# Mutations in a minibinder directed at a Haloplanus ThiS family protein

Target, a ThiS family protein from Haloplanus (possibly one domain): MDLTVYGPLRSATGEKRVSVDPAEETVAGVIDAFVDAYPRAESHLVDDDGALRPSVRVTVDGERAALDDDCPADAEVALFPAMRGGNGA

Starting minibinder, 88 residues: SYAAVEVIEEMMRNIRDPEKVRRNIKRLSNLLKRLKREVRSAESLREVRQLLRMLYKIRLMRMSDEEKYRILEEMLRILERVLRRENQ

Predicted structure:
Amino acid sequence: MDLTVYGPLRSATGEKRVSVDPAEETVAGVIDAFVDAYPRAESHLVDDDGALRPSVRVTVDGERAALDDDCPADAEVALFPAMRGGNGA
Amino acid sequence: SYAAVEVIEEMMRNIRDPEKVRRNIKRLSNLLKRLKREVRSAESLREVRQLLRMLYKIRLMRMSDEEKYRILEEMLRILERVLRRENQ
């Protein structure tokens, strides 16, 4: 399954597009496989309790998806970590 | 396998220790993936897939320790049923 990753996730993967092999074809299964393959990405996706950060967005075939949603192997999946929306300057 | 039972039980005993729970989620995920490949019946396959979905909810969804514990209890019942069926 191919993923497109954005923002700091690209630093963790070294690439814009990566492949993972999830055990279950759900959004949660994809995220689990991604974090297993790229442990340095974990903090960008989950909080200290291990829960998905509310600001993380996942799309499946261009539509926003929830953790329990199906994610077929041929889907186009994108992972967006938290957007830095605040003014840091 | 019985290793998966032991991991679930360890998670239940250590439910208030997030690091131990996270480590055991990884162990359990690998054990359930192996079991998924080994089960022979369609019903067992369906139940192992359900176990994996339940595990990933515990990993990624925000929920209380008490809710995680209850889910782990149900996972244990499902897993034991699968193991009995596959060992008959």

The target site comprised helical residues, including Ala28, Gly29, Ile31, Asp32, Val35 and Glu42, and loop residues, including Ala23, Glu24, Val46, Asp47, Leu52 and Leu67. The binder faced it with its second and third helices and the following loop.

All structures, and all verdicts on whether binding rose, fell or held, were computed rather than measured. Each round mutated the incumbent, the best design so far, and was compared with it.

## Round 1. Position 49

The binder received tryptophan in place of Arg49, a helix 3 residue that lay against target Glu24 and formed a salt bridge with it. The calculation disfavored the mutation. No reliable binding mode emerged, perhaps because a bulky, neutral ring could not pair with the carboxylate.

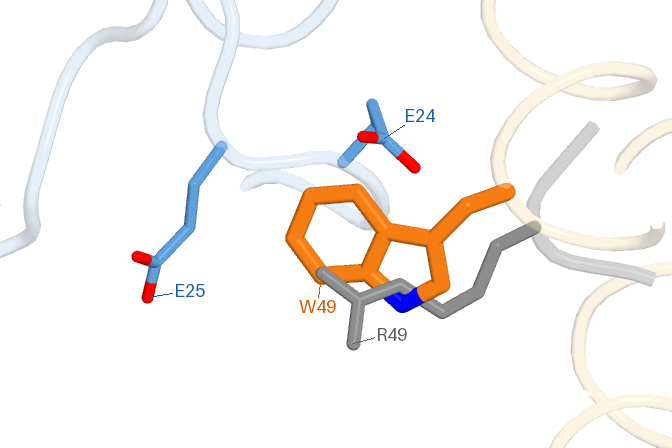
Tryptophan in place of Arg49 near target Glu24 and Glu25, with the old side chain gray, the new one orange and target residues blue. Here and below, any dashes link polar atoms that lie close in one sampled model; the text follows the consensus of the predictions, so the two can differ.

## Round 2. Positions 49, 52 and 62

Asparagine was put in place of binder Arg49, and lysines in place of Leu52 and Arg62. The first two had touched target Glu24, the leucine also reaching Ala23, while Arg62 had met target Asp47 and Ala51. This combination was strongly disfavored. The complex could not be modelled with confidence, leaving the individual effects unresolved.

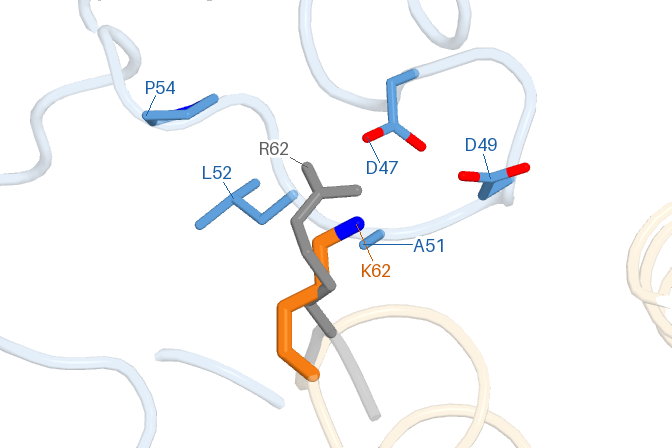
Lysine in place of Arg62, shown with target Asp47, Asp49 and Ala51.

## Round 3. Position 29

Helix 2 took valine in place of Ser29, which only grazed target Asp32. The calculation strongly favored this mutation, and the variant became the incumbent. Valine lightly brushed target Ala23 and Asp32, and binder Tyr56 gained a hydrogen bond to the Ala23 backbone. The nonpolar side chain may have helped seat the helices, but such sparse contacts did not explain so large a gain.

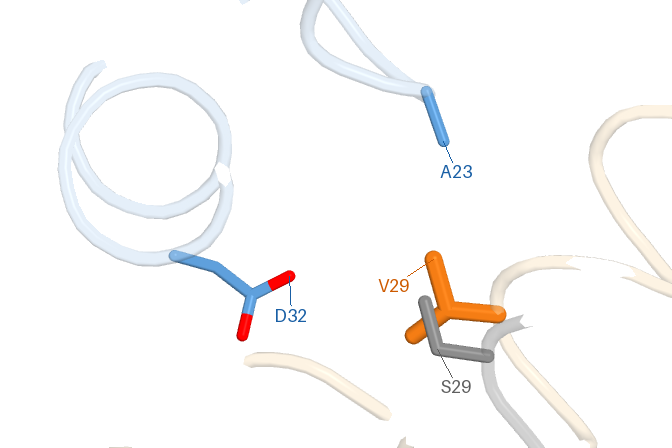
Valine in place of Ser29, beside target Ala23 and Asp32.

## Round 4. Positions 18, 56 and 60

This variant had lysine in place of Pro18, leucine in place of Tyr56 and phenylalanine in place of Leu60. Pro18, in helix 2, had no persistent target contact. On helix 3, Tyr56 covered target Glu24, Ala28, Gly29 and Asp32 and hydrogen-bonded to the backbone at Ala23 and Glu24, while Leu60 rested against target Ala28, Ile31 and Leu67.

The set was favored, and all three mutations were carried forward. Lys18 made no lasting contact, and Leu56 kept only target Ala28 and Asp32, but Phe60 additionally reached target Asp32 and Val46. Fuller occupation of this largely hydrophobic pocket was a plausible, though unisolated, cause.

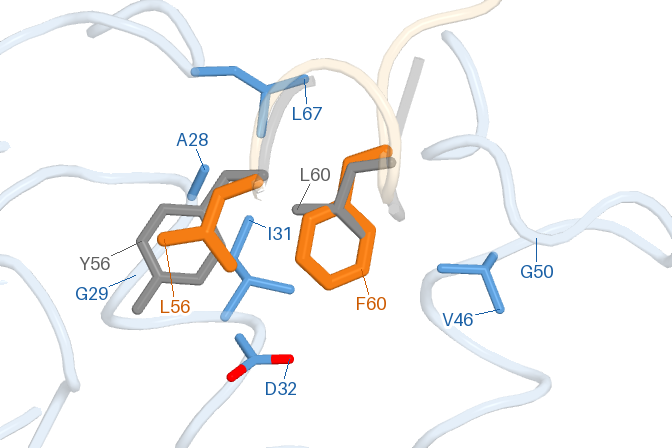
Phenylalanine in place of Leu60 and leucine in place of Tyr56, with target Ala28, Ile31, Asp32, Val46 and Leu67.

## Round 5. Positions 36, 56 and 60

Arginine was introduced in place of Lys36, a helix 2 residue bonded to target Glu24 and the Ala23 backbone. Tyrosine returned in place of Leu56 and leucine in place of Phe60, both neighbors of target Ala28 and Asp32. The calculation strongly disfavored the result. Arg36 preserved the lysine's bonds and Tyr56 spread more widely, but Leu60 no longer reached target Asp32 or Val46, suggesting that pocket filling mattered.

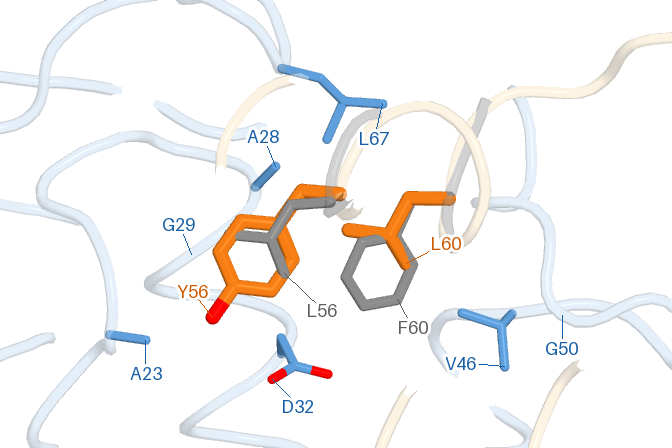
Leucine in place of Phe60 and tyrosine in place of Leu56, with target Ala28, Asp32, Val46 and Leu67.

## Round 6. Positions 49, 52 and 53

Helix 3 received lysine in place of Arg49, valine in place of Leu52 and histidine in place of Arg53. All three had contacted target Glu24, and Arg53 also engaged target Thr26 and Asp70. The variant was disfavored. His53 hydrogen-bonded to Glu24, but Lys49 scarcely reached it and Val52 touched only target Ala23. Glu24 lost its salt bridges, including the one from binder Lys36, which probably accounted for the decline.

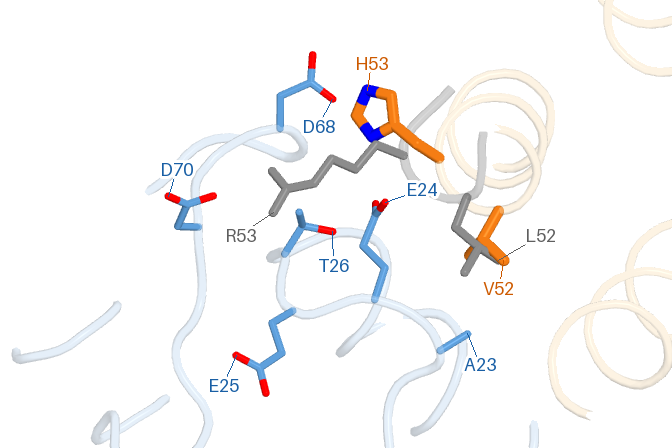
Histidine in place of Arg53 and valine in place of Leu52, near target Ala23, Glu24 and Asp70.

## Round 7. Positions 21, 26 and 60

The mutations were leucine in place of Val21, arginine in place of Lys26 and tryptophan in place of Phe60. On helix 2, Val21 made no regular target contact and Lys26 paired with target Asp36; Phe60 occupied the pocket. The calculation favored this variant, which became the incumbent.

Leu21 remained out of contact, and Arg26 paired with target Asp32. Trp60 gave up target Ala28 but added packing against target Val35 and Leu52 and a hydrogen bond to Asp32. Elsewhere, binder Arg22, Met61 and Arg62 gained contacts with target Glu42, Leu67 and Asp49, respectively. A large ring with a hydrogen-bond donor seemed suited to this acid-rimmed pocket, although the companion mutations might have contributed.

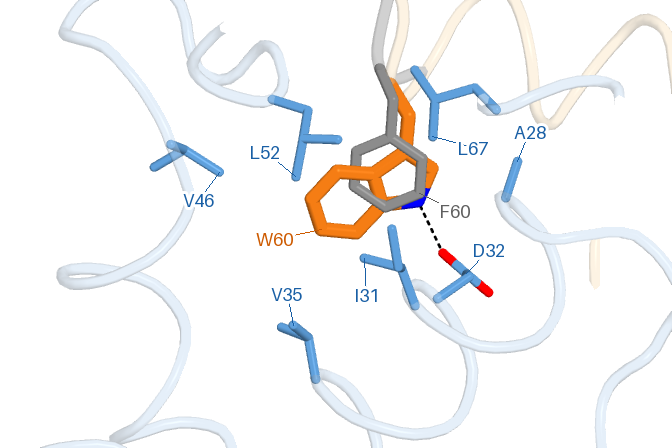
Tryptophan in place of Phe60, among target Ile31, Asp32, Val35, Val46, Leu52 and Leu67.

## Round 8. Positions 36, 49 and 59

The binder took isoleucine in place of Lys36, histidine in place of Arg49 and proline in place of Arg59. The first two had paired with target Glu24, and Arg59, on helix 3, with target Glu42 and the Gly50 backbone. The changes were strongly disfavored. No dependable complex was predicted, possibly because positive charges were removed and proline disturbed the helix.

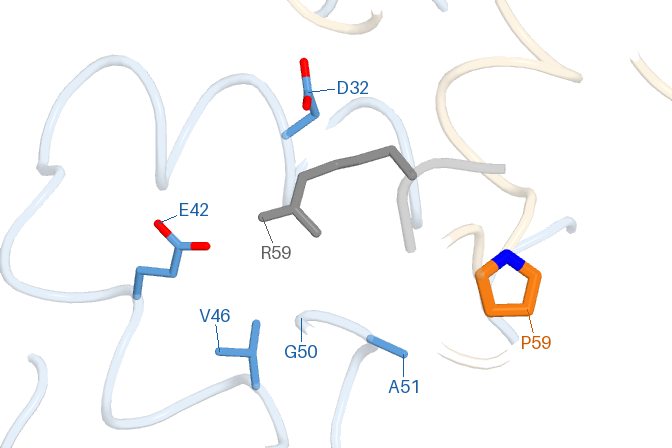
Proline in place of Arg59, laid onto the earlier design's pose, near target Glu42 and Gly50.

## Round 9. Position 56

Glutamate was tested in place of binder Leu56, which lay against target Gly29 and Asp32. The calculation strongly disfavored it. Glu56 hydrogen-bonded to target Thr26 and touched Ala28 and Gly29, while binder Arg26 lost its salt bridge to Asp32. A carboxylate so near the target's acids was probably repelled and costly to desolvate.

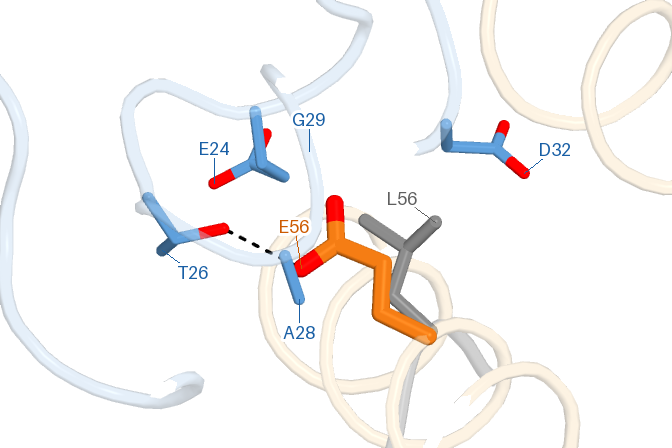
Glutamate in place of Leu56, with target Glu24, Thr26, Gly29 and Asp32.

## Round 10. Positions 26, 36 and 60

Histidine stood in place of binder Arg26, valine in place of Lys36 and isoleucine in place of Trp60. The originals had engaged target Asp32, Glu24 and the pocket, respectively. This set was strongly disfavored. Its placement on the target was uncertain, plausibly because charge pairing and pocket filling were reduced together.

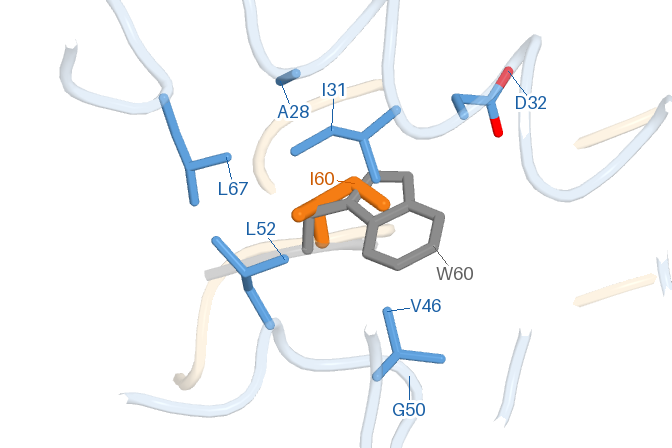
Isoleucine in place of Trp60, with target Ile31, Asp32, Val46 and Leu67.

## Round 11. Positions 33, 56 and 61

The variant carried glutamate in place of Lys33 (helix 2), tryptophan in place of Leu56 and isoleucine in place of Met61 (loop). These had touched the target at Ala23, at Gly29 and Asp32, and at Leu67, respectively. The calculation strongly disfavored the trio. Glu33 and Trp56 kept those contacts, but Ile61 only skimmed the target, and binder Arg53 lost its bridges to target Glu24 and Asp70. Added negative charge or excess bulk may have shifted the binder.

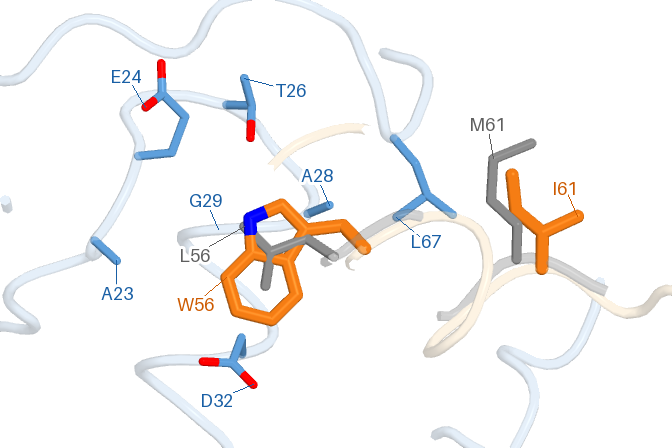
Tryptophan in place of Leu56 and isoleucine in place of Met61, near target Gly29, Asp32 and Leu67.

## Round 12. Positions 22, 26 and 36

Helix 2 received alanine in place of Arg22, lysine in place of Arg26 and serine in place of Lys36, the respective partners of target Glu42, Asp32 and Glu24. The combination was strongly disfavored. None of the new residues held a stable contact, so the helix had probably lost much of its electrostatic attachment.

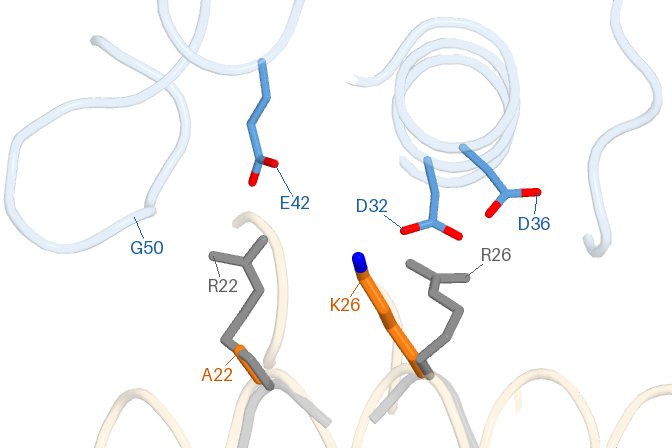
Lysine in place of Arg26 and alanine in place of Arg22, with target Asp32, Asp36 and Glu42.

## Round 13. Positions 56, 61 and 62

Isoleucine was used in place of binder Leu56, valine in place of Met61 and leucine in place of Arg62. Leu56 had adjoined target Gly29 and Asp32, Met61 had touched Leu67, and Arg62 had bridged to Asp47 and Asp49. The calculation went strongly against this variant. Ile56 met target Ala28 and Asp32, but both loop residues disengaged, and binder Arg26 and Lys36 lost their salt bridges. The shorter, uncharged loop side chains likely contributed.

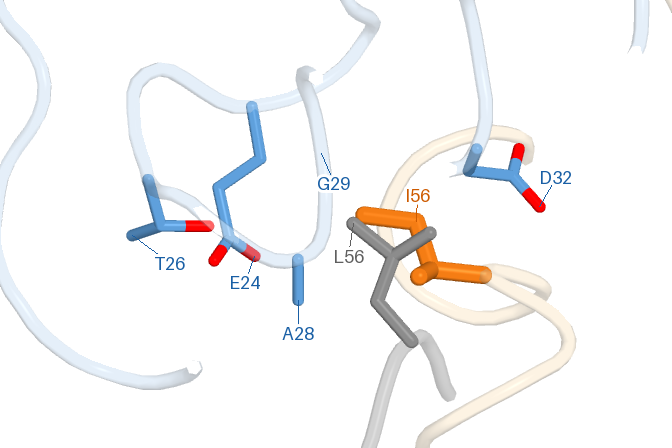
Isoleucine in place of Leu56, near target Ala28, Gly29 and Asp32.

## Round 14. Positions 59, 60 and 62

This round put lysine in place of binder Arg59, phenylalanine in place of Trp60 and proline in place of Arg62. The arginines had paired with target Glu42, Asp47 and Asp49, and the tryptophan had filled the pocket. The variant was disfavored. Lys59 switched to target Asp32, Phe60 lacked the Asp32 hydrogen bond and Val35 contact, and Pro62 merely brushed target Ala51. Any of these changes could have been responsible.

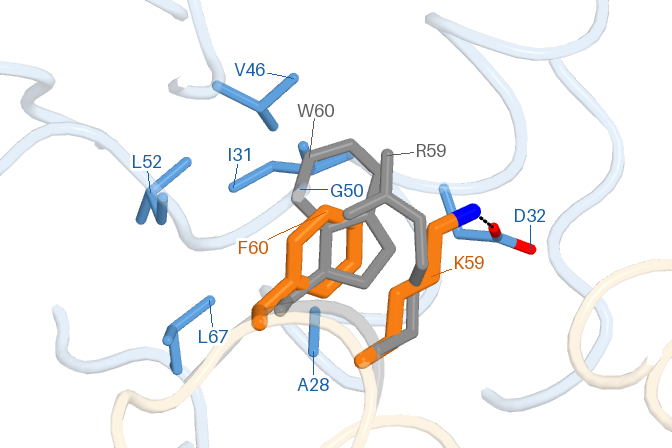
Phenylalanine in place of Trp60 and lysine in place of Arg59, with target Ile31, Asp32, Val46 and Gly50.

## Round 15. Position 36

Methionine was placed alone in place of binder Lys36, which bonded to target Glu24 and the Ala23 backbone. The calculation disfavored the mutation. Met36 retained only a faint contact with Ala23, and binder Arg49 also lost its bridge to Glu24. Since methionine is similar in length, the lysine's charged amine was probably what counted.

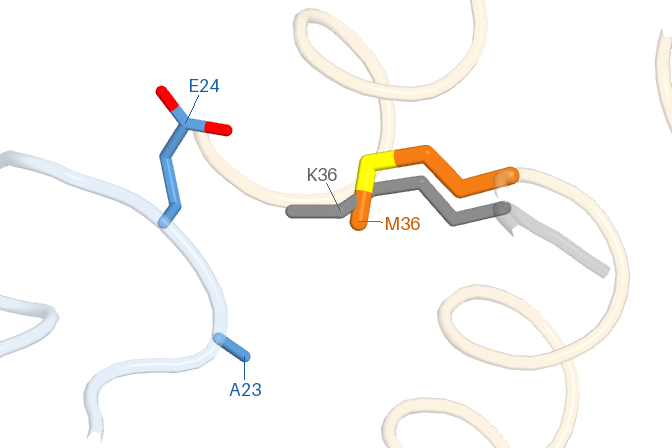
Methionine in place of Lys36, beside target Ala23 and Glu24.

## Round 16. Position 60

The sole mutation was methionine in place of binder Trp60, the pocket residue hydrogen-bonded to target Asp32. It was disfavored. Met60 touched target Ala28, Ile31, Asp32 and Leu67, but lost the side-chain hydrogen bond and the packing against target Val35, Val46 and Leu52. This isolated comparison supported a contribution from the indole ring itself.

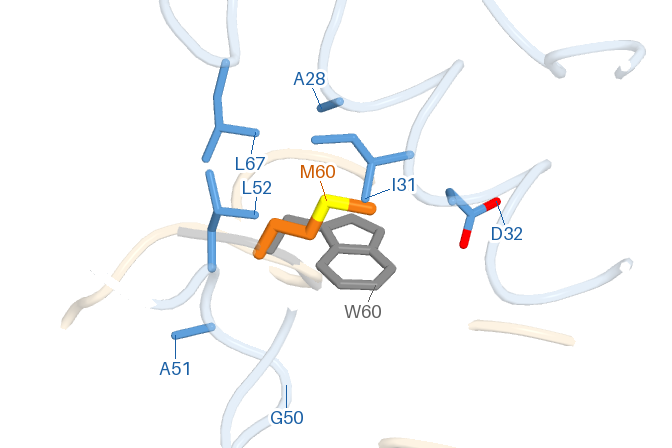
Methionine in place of Trp60, with target Ala28, Ile31, Asp32 and Leu67.

## Round 17. Positions 26, 52 and 53

The binder received methionine in place of Arg26, tyrosine in place of Leu52 and threonine in place of Arg53. Arg26 had paired with target Asp32, Leu52 had touched Glu24, and Arg53 had bridged to Glu24 and Asp70. The calculation strongly disfavored the set. Met26 and Thr53 fell out of contact, and Tyr52 hydrogen-bonded to target Asp32 while binder Trp60 ceased to. The new bond apparently could not offset those losses.

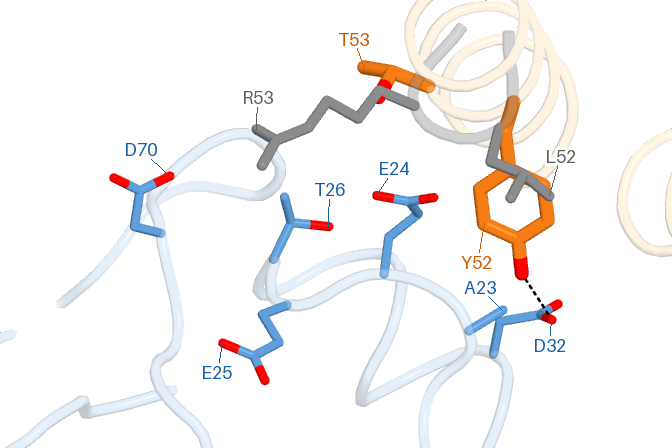
Tyrosine in place of Leu52 and threonine in place of Arg53, near target Glu24, Asp32 and Asp70.

## Round 18. Positions 22, 53 and 59

Tryptophan was introduced in place of binder Arg22, alanine in place of Arg53 and glutamine in place of Arg59. Arg22 and Arg59 had shared target Glu42, while Arg53 paired with Glu24 and Asp70. These mutations were strongly disfavored. Gln59 kept the hydrogen bond to the target Gly50 backbone, but Trp22 and Ala53 made only glancing contacts. Lost charge complementarity was the likely cause.

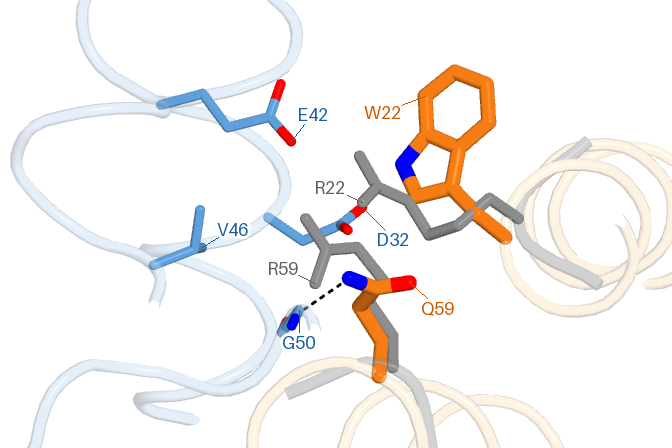
Glutamine in place of Arg59 and tryptophan in place of Arg22, with target Glu42 and Gly50.

## Round 19. Position 26

Lysine was tried alone in place of binder Arg26, the partner of target Asp32. The calculation was essentially indifferent, and the incumbent was retained. Lys26 only grazed target Asp36, so the Asp32 salt bridge appeared dispensable. By inference, the other mutations drove the outcomes of rounds 7 and 12.

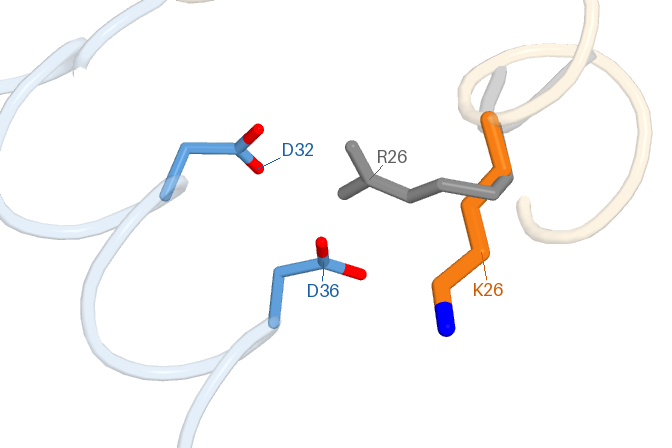
Lysine in place of Arg26, near target Asp32 and Asp36.

## The final design and the target's preferences

The best design came from round 7 and carried Lys18, Leu21, Arg26, Val29, Leu56 and Trp60. The calculation strongly favored it over the start and modelled its interface with confidence.

Final sequence: SYAAVEVIEEMMRNIRDKEKLRRNIRRLVNLLKRLKREVRSAESLREVRQLLRMLLKIRWMRMSDEEKYRILEEMLRILERVLRRENQ

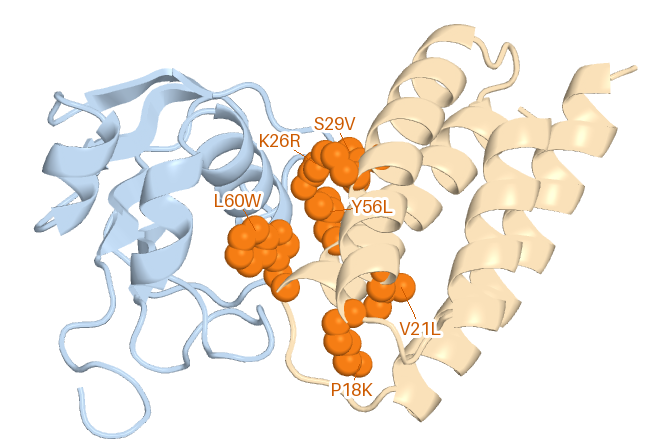
The final complex, with the target pale blue, the binder pale orange and side chains differing from the start as orange spheres.

The predictions favored a large aromatic residue, preferably tryptophan, at binder position 60, filling the pocket of target Ile31, Val35, Val46, Leu52 and Leu67 and hydrogen-bonding to Asp32. They also favored valine over serine at binder position 29, for unclear reasons, and leucine over glutamate at 56.

Around this core, the predictions favored long, positively charged side chains: binder Lys36, Arg49 and Arg53 at target Glu24, Arg22 and Arg59 at Glu42, and Arg62 at Asp47 and Asp49. Only Lys36 and Arg49 among these were tested singly, and position 26 accepted lysine or arginine. The changes to avoid, by these calculations, were removing the charges around target Glu24, placing an acid at binder position 56 and shrinking the side chain in the pocket.